# Tuning a minibinder against a DUF5666 domain-containing protein

The target is a DUF5666 domain-containing protein from a Pseudomonadota bacterium, and the sequence used here may be just one domain of it. The site in question spans strands that mix hydrophobic and charged side chains, several polar loops, and a largely hydrophobic helical stretch near the N-terminus.

Target sequence: MFILKKHFIKIVLLSLCGMLIFTNTSFAEENDSFELNATIMKIDLGNKMMVVAEKDIHLLIKNVKGKMHWQTIFRDAKGNTISPNTLKLRDRVLVQIEEESSGKLIALEVQKVK

Starting minibinder, 70 residues: SPEEFAHDLEFAERLGRNPKNRPVFERLKERNRREYGPPAAELLDLVARGYISPEEGFFFFLFFLFFFNN

Here is the predicted structure of the unmutated complex.
């Protein structure tokens, strides 16, 4: 029984990996994405926004069972996940941004730089 | 938590829309590989490539949790 379960899982995983190998479909580019390296000029977590390089950047948040979870990833310079509450004005950050067709800038990840 | 993984599956779908997001996606995938093991990372990859929906990914994730932990 346990041995059969292990083989089934391995077969399922191999099938999943096989599908990845055989696909020729690349990611569809619906929105532009780029990176900014600059200091924080404004941060307003209540309004889910920050200003970096004079650009208004929106932060992503999700409500999970009544609790607010940040979807945007925040990391310190060592790569550890941090709370956005630790971000300060004039912190230098590397921000991965998605630009929506409307022109709205979305932060996917904010990483502090030493 | 399984709820955080569900959130990460939805984020993976968004990240997969642009190959320039690959570095962020790879970090997300590695974080979940460390926490839940290789099947979680493979599900994120399938969602990011568009082969399954985030909901289908979460269903398979729950199956893996029950199968391996029970």
């Amino acid at each position: 029984m346990f041995i059969l379960k292990k083989h089934f899982i391995k077969i399922v995983l191999l099938s999943l990996c096989g599908m990845l190998i055989f696909t020729n479909t690349s990611f569809a580019e619906e929105n532009d994405s780029f990176e900014l390296n600059a200091t924080i000029m404004k941060i307003d977590l209540g309004n889910k926004m920050m200003v970096v390089a004079e650009k208004d950047i929106h932060l992503l948040i999700k409500n999970v069972k009544g609790k607010m979870h940040w979807q945007t990833i925040f990391r310190d310079a060592k790569g550890n996940t941090i709370s956005p509450n630790t971000l300060k004005l004039r912190d230098r950050v590397l921000v991965q941004i998605e630009e929506e067709s409307s022109g709205k800038l979305i932060a996917l990840e904010v990483q502090k730089v030493k | 938590s399984p709820e955080e993984f569900a959130h990460d599956l939805e984020f993976a779908e968004r990240l997969g829309r642009n190959p320039k997001n690959r570095p962020v996606f790879e970090r997300l995938k590695e974080r979940n590989r460390r926490e839940y093991g290789p099947p979680a990372a493979e599900l994120l990859d399938l969602v990011a490539r568009g082969y399954i929906s985030p909901e289908e990914g979460f269903f398979f994730f729950l199956f893996f949790l029950f199968f391996f932990n029970n």

Nobody has measured binding here: every structure and outcome below is a computed prediction. The starting binder cannot be placed on the target with any confidence. Each new design is made from the best design so far and compared with it.

## 1. F11Q

F11, in the binder's first helix, becomes a polar glutamine. Without a reliable starting pose, the phenylalanine has no known partners. The predicted effect is negative, and the mutation is dropped. The mutant cannot be placed reliably either, so contacts do not explain the decline.

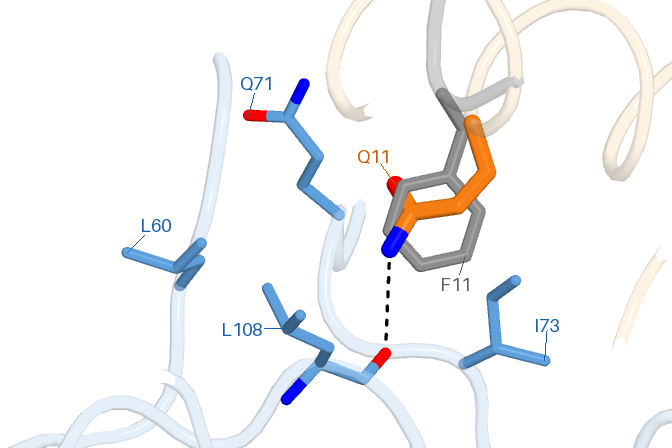
F11Q near target L60, Q71, I73 and L108, with the old side chain in gray, the new one in orange and target residues in blue. These views use one predicted model apiece and draw its polar contacts as dashes; the text follows the consensus of the predictions, so the two can differ.

## 2. H7F

H7, also in helix 1 and also without assignable contacts, becomes phenylalanine. Predicted affinity stays about the same, so histidine remains. A more hydrophobic ring here is not enough to settle the binder on the target.

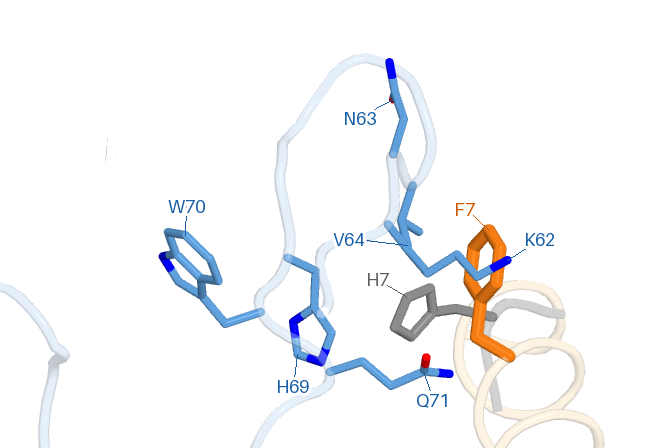
H7F with target K62, N63, V64, H69, W70 and Q71.

## 3. R22L

In binder helix 2, leucine replaces R22, whose partners are likewise unknown. The calculation is essentially indifferent, and the starting sequence is still the best design so far. Removing this positive charge leaves the binding mode as uncertain as before.

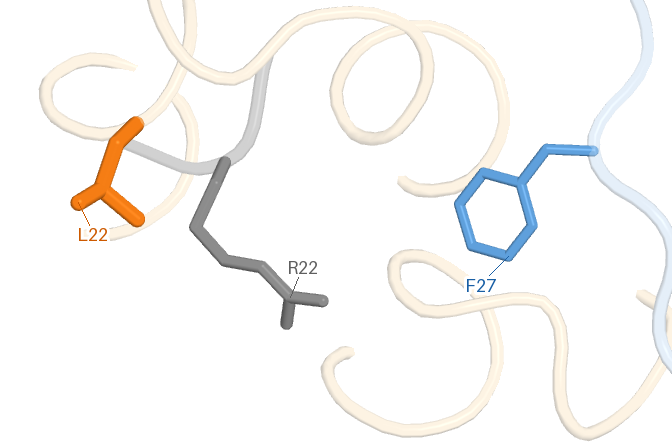
R22L with target F27.

## 4. R27Y

Another arginine in helix 2, R27, becomes tyrosine, again with no earlier contacts to go on. Predicted affinity rises, and R27Y is carried forward.

The binder now takes up a defined position, with Y27 lying against target I73 and R75 and hydrogen bonding to target T81. Tyrosine suits such a mixed patch: its ring can cover an isoleucine and the flank of an arginine while its hydroxyl reaches a polar loop. Removing a positive charge near target R75 may also help.

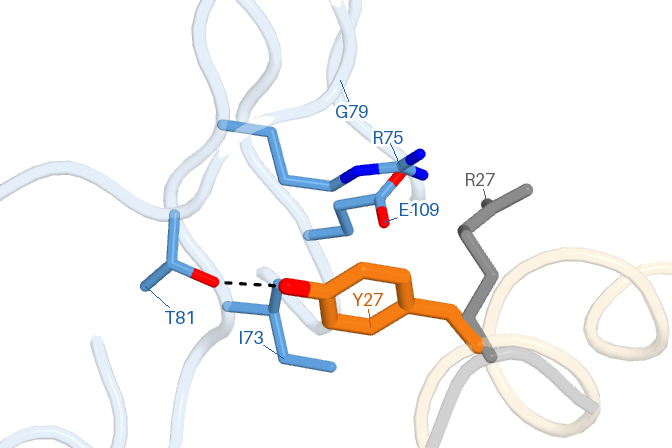
R27Y with target I73, R75, G79, T81 and E109.

## 5. N18Q/F25Y

Binder N18, in the loop after helix 1, hydrogen bonds to the backbone of target N31 and rests against target S33. Binder F25, in helix 2, only grazes target F27. Lengthening the first and adding a hydroxyl to the second is strongly disfavored by the calculation, and neither mutation is kept.

The binder no longer docks convincingly. Glutamine may overshoot a short-range backbone hydrogen bond, or tyrosine may disturb the binder's own packing, but this design cannot separate the two.

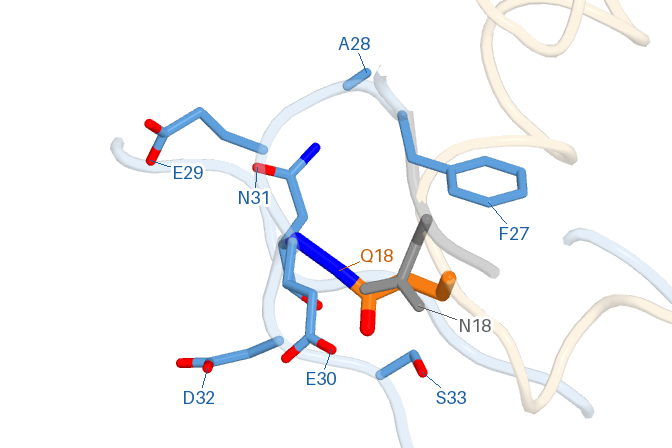
N18Q with the target stretch from F27 to S33.

## 6. D8S

D8 in binder helix 1 forms a salt bridge with target K62. With serine in its place, predicted affinity hardly moves, and D8 stays.

S8 has no lasting partner, and binder H7 stops packing against target N63. However, binder E10 takes up a salt bridge with K62, and Y27 adds a hydrogen bond to the backbone of target T81. One acid seems able to cover for another, which could explain the even result.

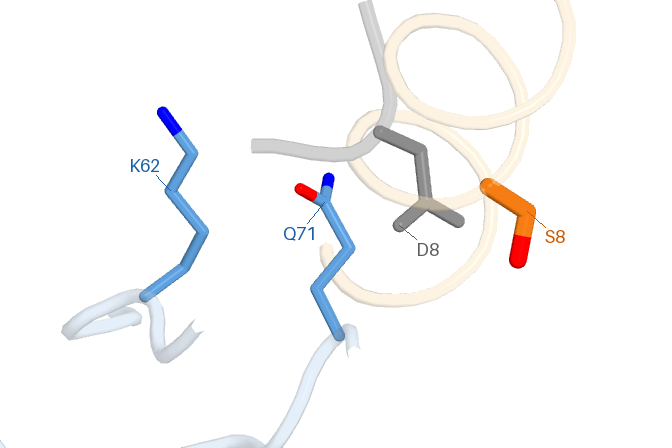
D8S with target K62 and Q71.

## 7. H7Y/E56Q

Binder H7 sits against target K62 and N63, hydrogen bonds to the N63 backbone, and uses its own backbone to bond to target Q71. E56, in binder helix 4, has no consistent partner. Changing them to tyrosine and glutamine has a positive predicted effect, and both mutations join the best design so far.

Y7 keeps those hydrogen bonds and now packs against K62 and V64, while Q56 just brushes target T23. The binder also shifts: its E4 meets target H69, and Y27 bonds to the backbones of target G79 and T81. The salt bridge from D8 to target K62 and the bond from K20 to the target S33 backbone are lost. Y7 plausibly offers the lysine chain and the valine a broader surface, but neither mutation is tested alone, so credit belongs to the pair.

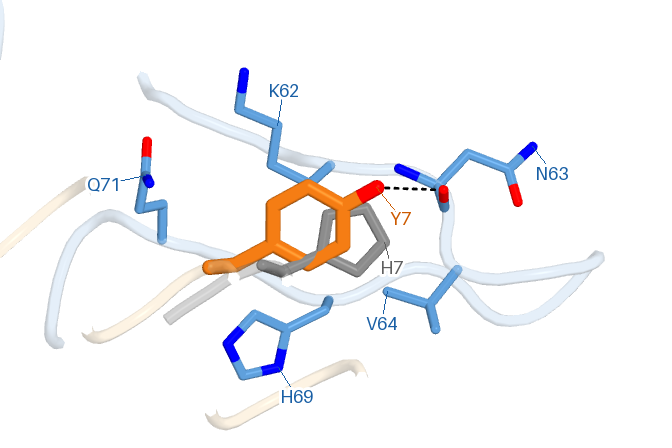
H7Y with target K62, N63, V64, H69 and Q71.

## 8. L15F

L15 in binder helix 1, which leans on target L108, becomes phenylalanine. Predicted affinity falls sharply, so leucine is retained. No trustworthy pose remains to inspect. A reasonable guess is that the larger, rigid ring does not fit the space where the leucines meet.

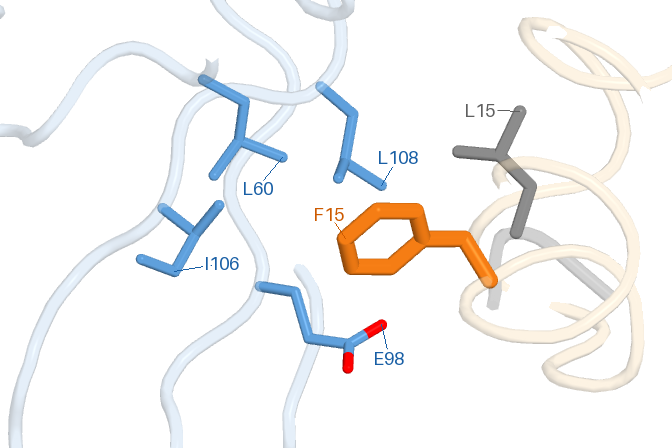
L15F with target L60, E98, I106 and L108.

## 9. R17K

R17, at the end of binder helix 1, lies against target F27. Swapping it for lysine is disfavored by the calculation, and arginine stays.

K17 makes only glancing contact with target F27, E29 and E30. Hydrogen bonds from binder N21 to target Q96 and from Y27 to the target G79 backbone also disappear. Since the charge is unchanged, arginine's reach and flat guanidinium group are probably what matter.

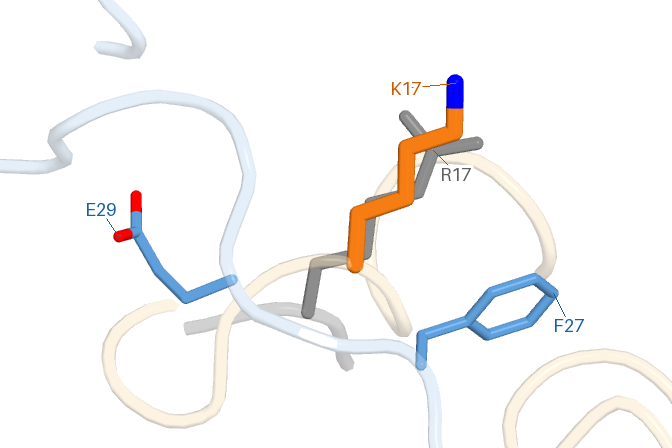
R17K with target F27 and E29.

## 10. L28F

L28 in binder helix 2, which leans on target I73, becomes phenylalanine. Predicted affinity rises by a large margin, making this the best design so far.

F28 has the same partner, I73, and may cover it more fully. Elsewhere, binder E4 leaves target H69 to pack against K62 and V64 and form a salt bridge with K62, so some of the gain may come from better seating of helix 1. The same substitution is strongly disfavored at position 15, which suggests that local room decides whether a bigger hydrophobe helps.

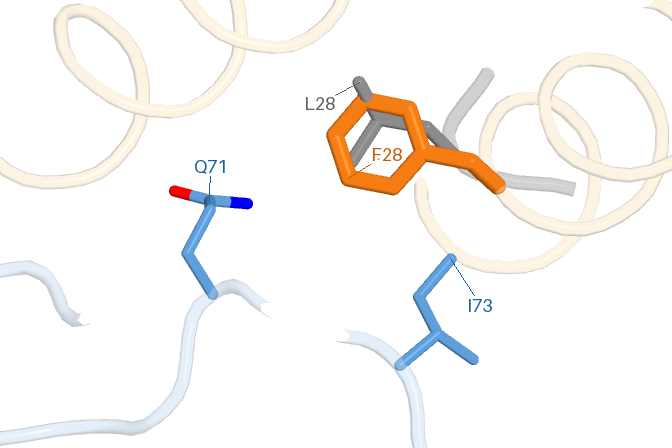
L28F with target Q71 and I73.

## 11. F67D

F67, near the end of binder helix 4, contacts K10 and L13 in the target's helical stretch. Putting aspartate here has a negative predicted effect, and the mutation is discarded.

D67 only skims target K5. Binder D8 loses its hydrogen bond to target Q71, while the Y7 backbone gains one, and binder E3 and F63 pick up packing with target K65 and F8, respectively. These additions apparently do not make up for the ring. A short carboxylate is a poor substitute against a leucine and the hydrocarbon part of a lysine, even with positive charges nearby.

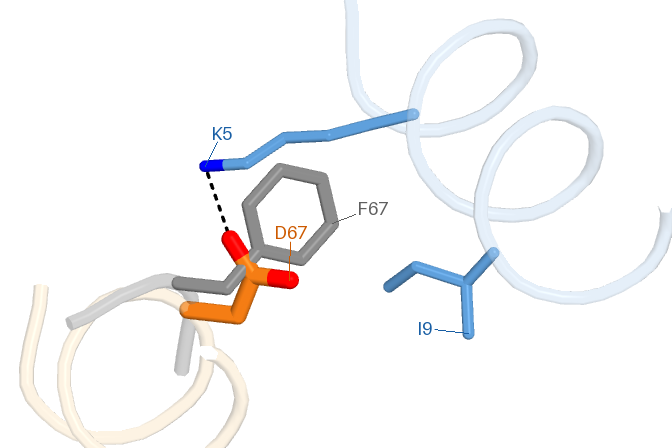
F67D with target K5 and I9, the old binder superimposed on the new pose.

## 12. F25Y/L44A

Neither F25 in binder helix 2 nor L44 in helix 3 has a persistent target contact at this stage. With tyrosine and alanine in their places, predicted affinity falls steeply, and both are rejected.

The new residues do not engage the target either. Yet binder E4 loses its packing and salt bridge with target K62, and D8 loses its bond to target Q71, although the Y7 backbone gains one. The damage is probably indirect, through the packing that positions the binder's helices. F25Y also appears in design 5, which makes it a suspect, but it is never tested alone.

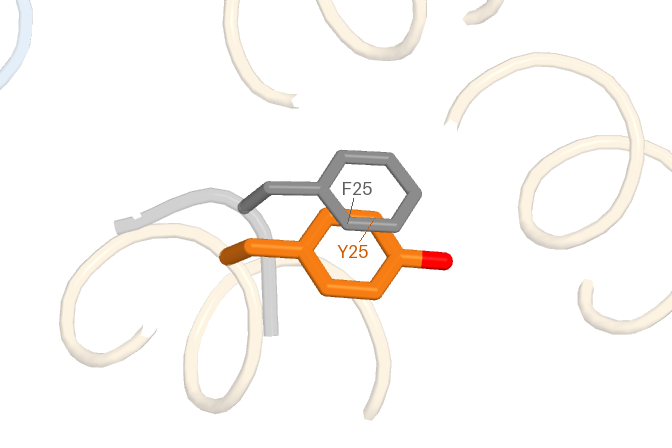
F25Y, with no target residue near enough to draw.

## 13. R34E

This mutation reverses the charge of R34, a residue in binder helix 2 with no regular target partner. The predicted effect is neutral, and R34 is kept. Glutamate finds no partner either, so the charge here seems to matter little to the interface.

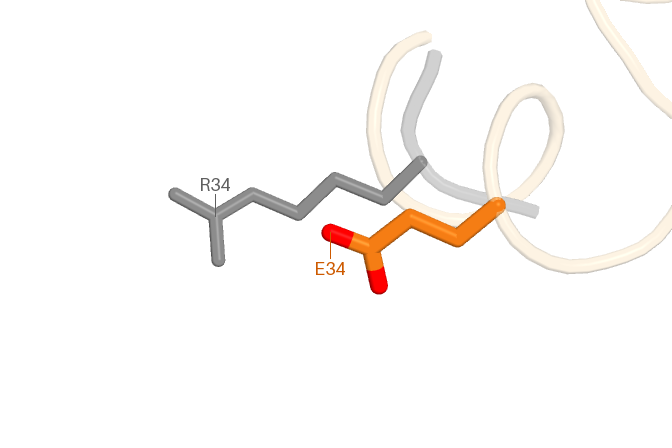
R34E, with no target residue within drawing range.

## 14. E55Q

E55 in binder helix 4, which has no stable contact with the target, becomes its neutral amide. The calculation shows no real preference, leaving the best design so far unchanged. Q55 also stays out of the interface, so there is presumably little to gain or lose.

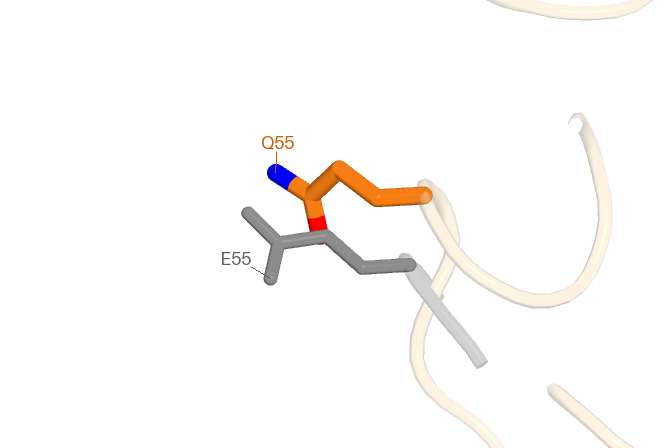
E55Q, with no target residue close enough to show.

## 15. G57A

G57, also in helix 4 and without a sustained target contact, gains a methyl group. Predicted affinity is roughly unchanged, and the mutation is not adopted. A57 does not engage the target. Alanine generally suits a helix better than glycine, but any such benefit does not register here.

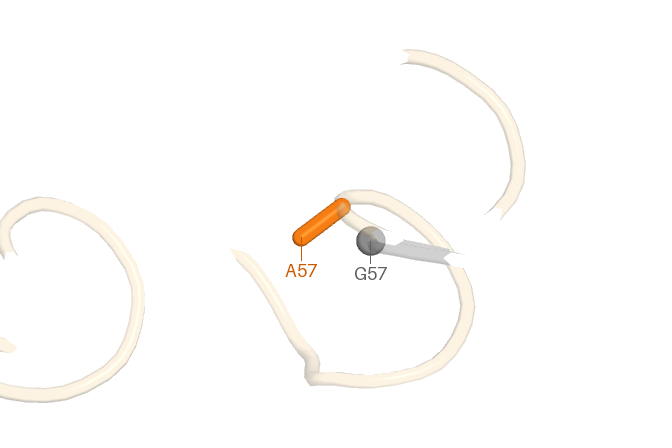
G57A, with no target residue near enough to appear.

## 16. Y27R

Binder Y27 lies against target I73 and R75 and hydrogen bonds to T81 and to the backbones of G79 and T81. When the original arginine returns in this newer background, predicted affinity falls, so tyrosine stays.

R27 forms a salt bridge with target E109 and still touches R75, but that brings like charges together. The I73 packing and the loop hydrogen bonds are gone. The new salt bridge appears to be worth less than what it replaces.

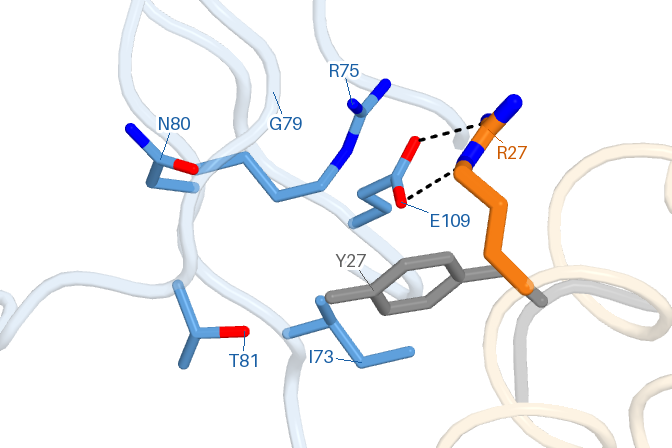
Y27R with target I73, R75, G79, T81 and E109.

## 17. F60L

F60 in binder helix 4 rests on target C17 and L20. Trimming it to leucine is neither favored nor disfavored, and F60 remains. The leucine packs against target I21 instead, suggesting that this greasy helical surface accepts more than one hydrophobic shape.

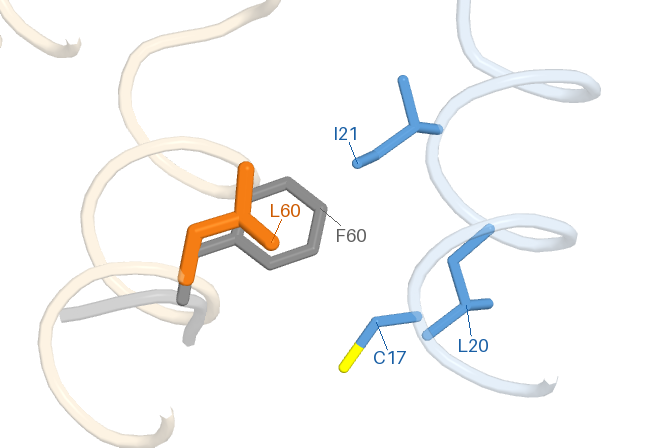
F60L with target C17, L20 and I21.

## 18. Y27R/Q56E

Both binder positions revert to their starting residues. Y27 spans target I73, R75, G79 and T81, whereas Q56 only brushes target L20 and N24. The predicted effect is negative, and neither reversion is kept.

R27 again pairs with target E109 while pressing against the like-charged R75, and E56 has no lasting contact. The outcome resembles that of Y27R alone, so losing the tyrosine is probably enough to explain it, with no clear sign of a role for position 56.

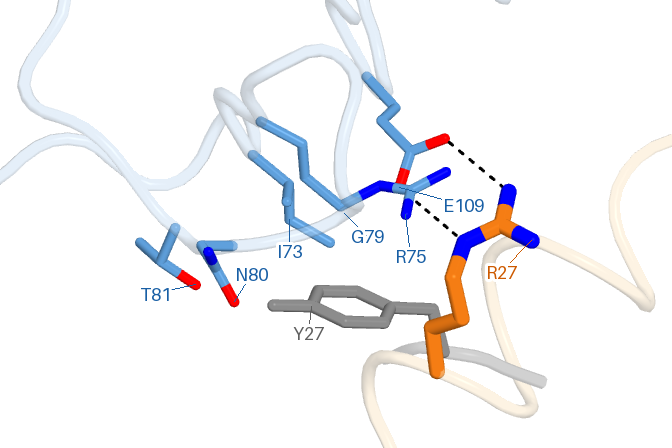
Y27R in the double mutant, with target I73, R75, G79, T81 and E109.

## 19. Y27D

Aspartate now replaces binder Y27, whose ring covers target I73 and R75 and whose hydroxyl reaches G79 and T81. The calculation disfavors this heavily, and tyrosine is retained.

D27 does form a salt bridge with R75, but the ring packing and loop hydrogen bonds vanish. Binder N21 and V24 also lose their hold on target Q96. Both charges make a salt bridge from this position and both fare worse than tyrosine, so packing combined with hydrogen bonding seems to count for more than charge pairing.

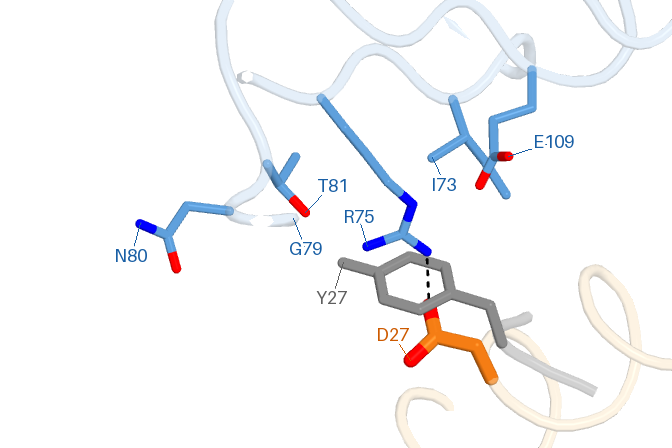
Y27D with target I73, R75, G79, T81 and E109.

## The resulting binder

The best design overall is design 10, which carries H7Y/R27Y/L28F/E56Q. Its predicted affinity is far above that of the start, and its interface is modelled with confidence.

Final sequence: SPEEFAYDLEFAERLGRNPKNRPVFEYFKERNRREYGPPAAELLDLVARGYISPEQGFFFFLFFLFFFNN

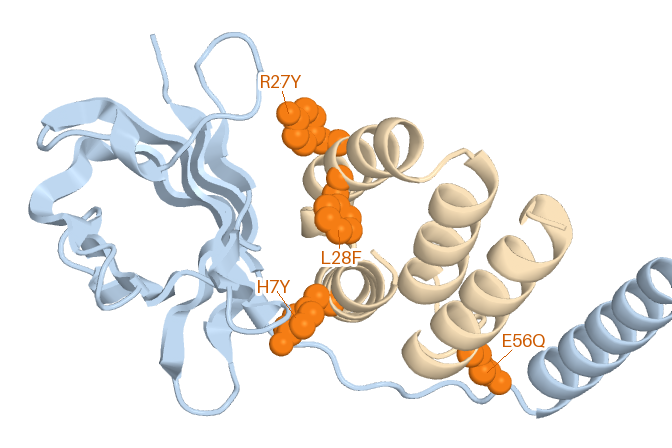
The whole final complex, with the target in pale blue, the binder in pale orange and the side chains that differ from the start as orange spheres.

## What this target wants from a binder

The clearest predicted preference is for aromatic residues over target I73. At binder position 27, that means tyrosine, which also lies against target R75 and bonds to the G79 to T81 loop. At position 28, phenylalanine is strongly favored over leucine.

Along helix 1, the model places Y7 against target K62, N63 and V64, although its gain is seen only together with E56Q. The acids E4 and D8 both pair with target K62 in the final complex. Hydrophobic F11 covers target L60, I73 and L108, L15 adds to the L108 contact, and R14 and R17 pair with target E98. Just beyond, polar N18, K20 and N21 supply hydrogen bonds across target N31, S33 and Q96.

On helix 4, hydrophobic F60, F63 and F67 meet the target's helical stretch, and leucine does about as well at position 60. The mutations tried at the noncontacting positions 34, 55 and 57 make little predicted difference.

The predictions argue against arginine or aspartate at 27, aspartate at 67, glutamine at 11, phenylalanine at 15 and lysine at 17. They also strongly disfavor N18Q/F25Y and F25Y/L44A, the latter a reminder that residues away from the target are not always free to change.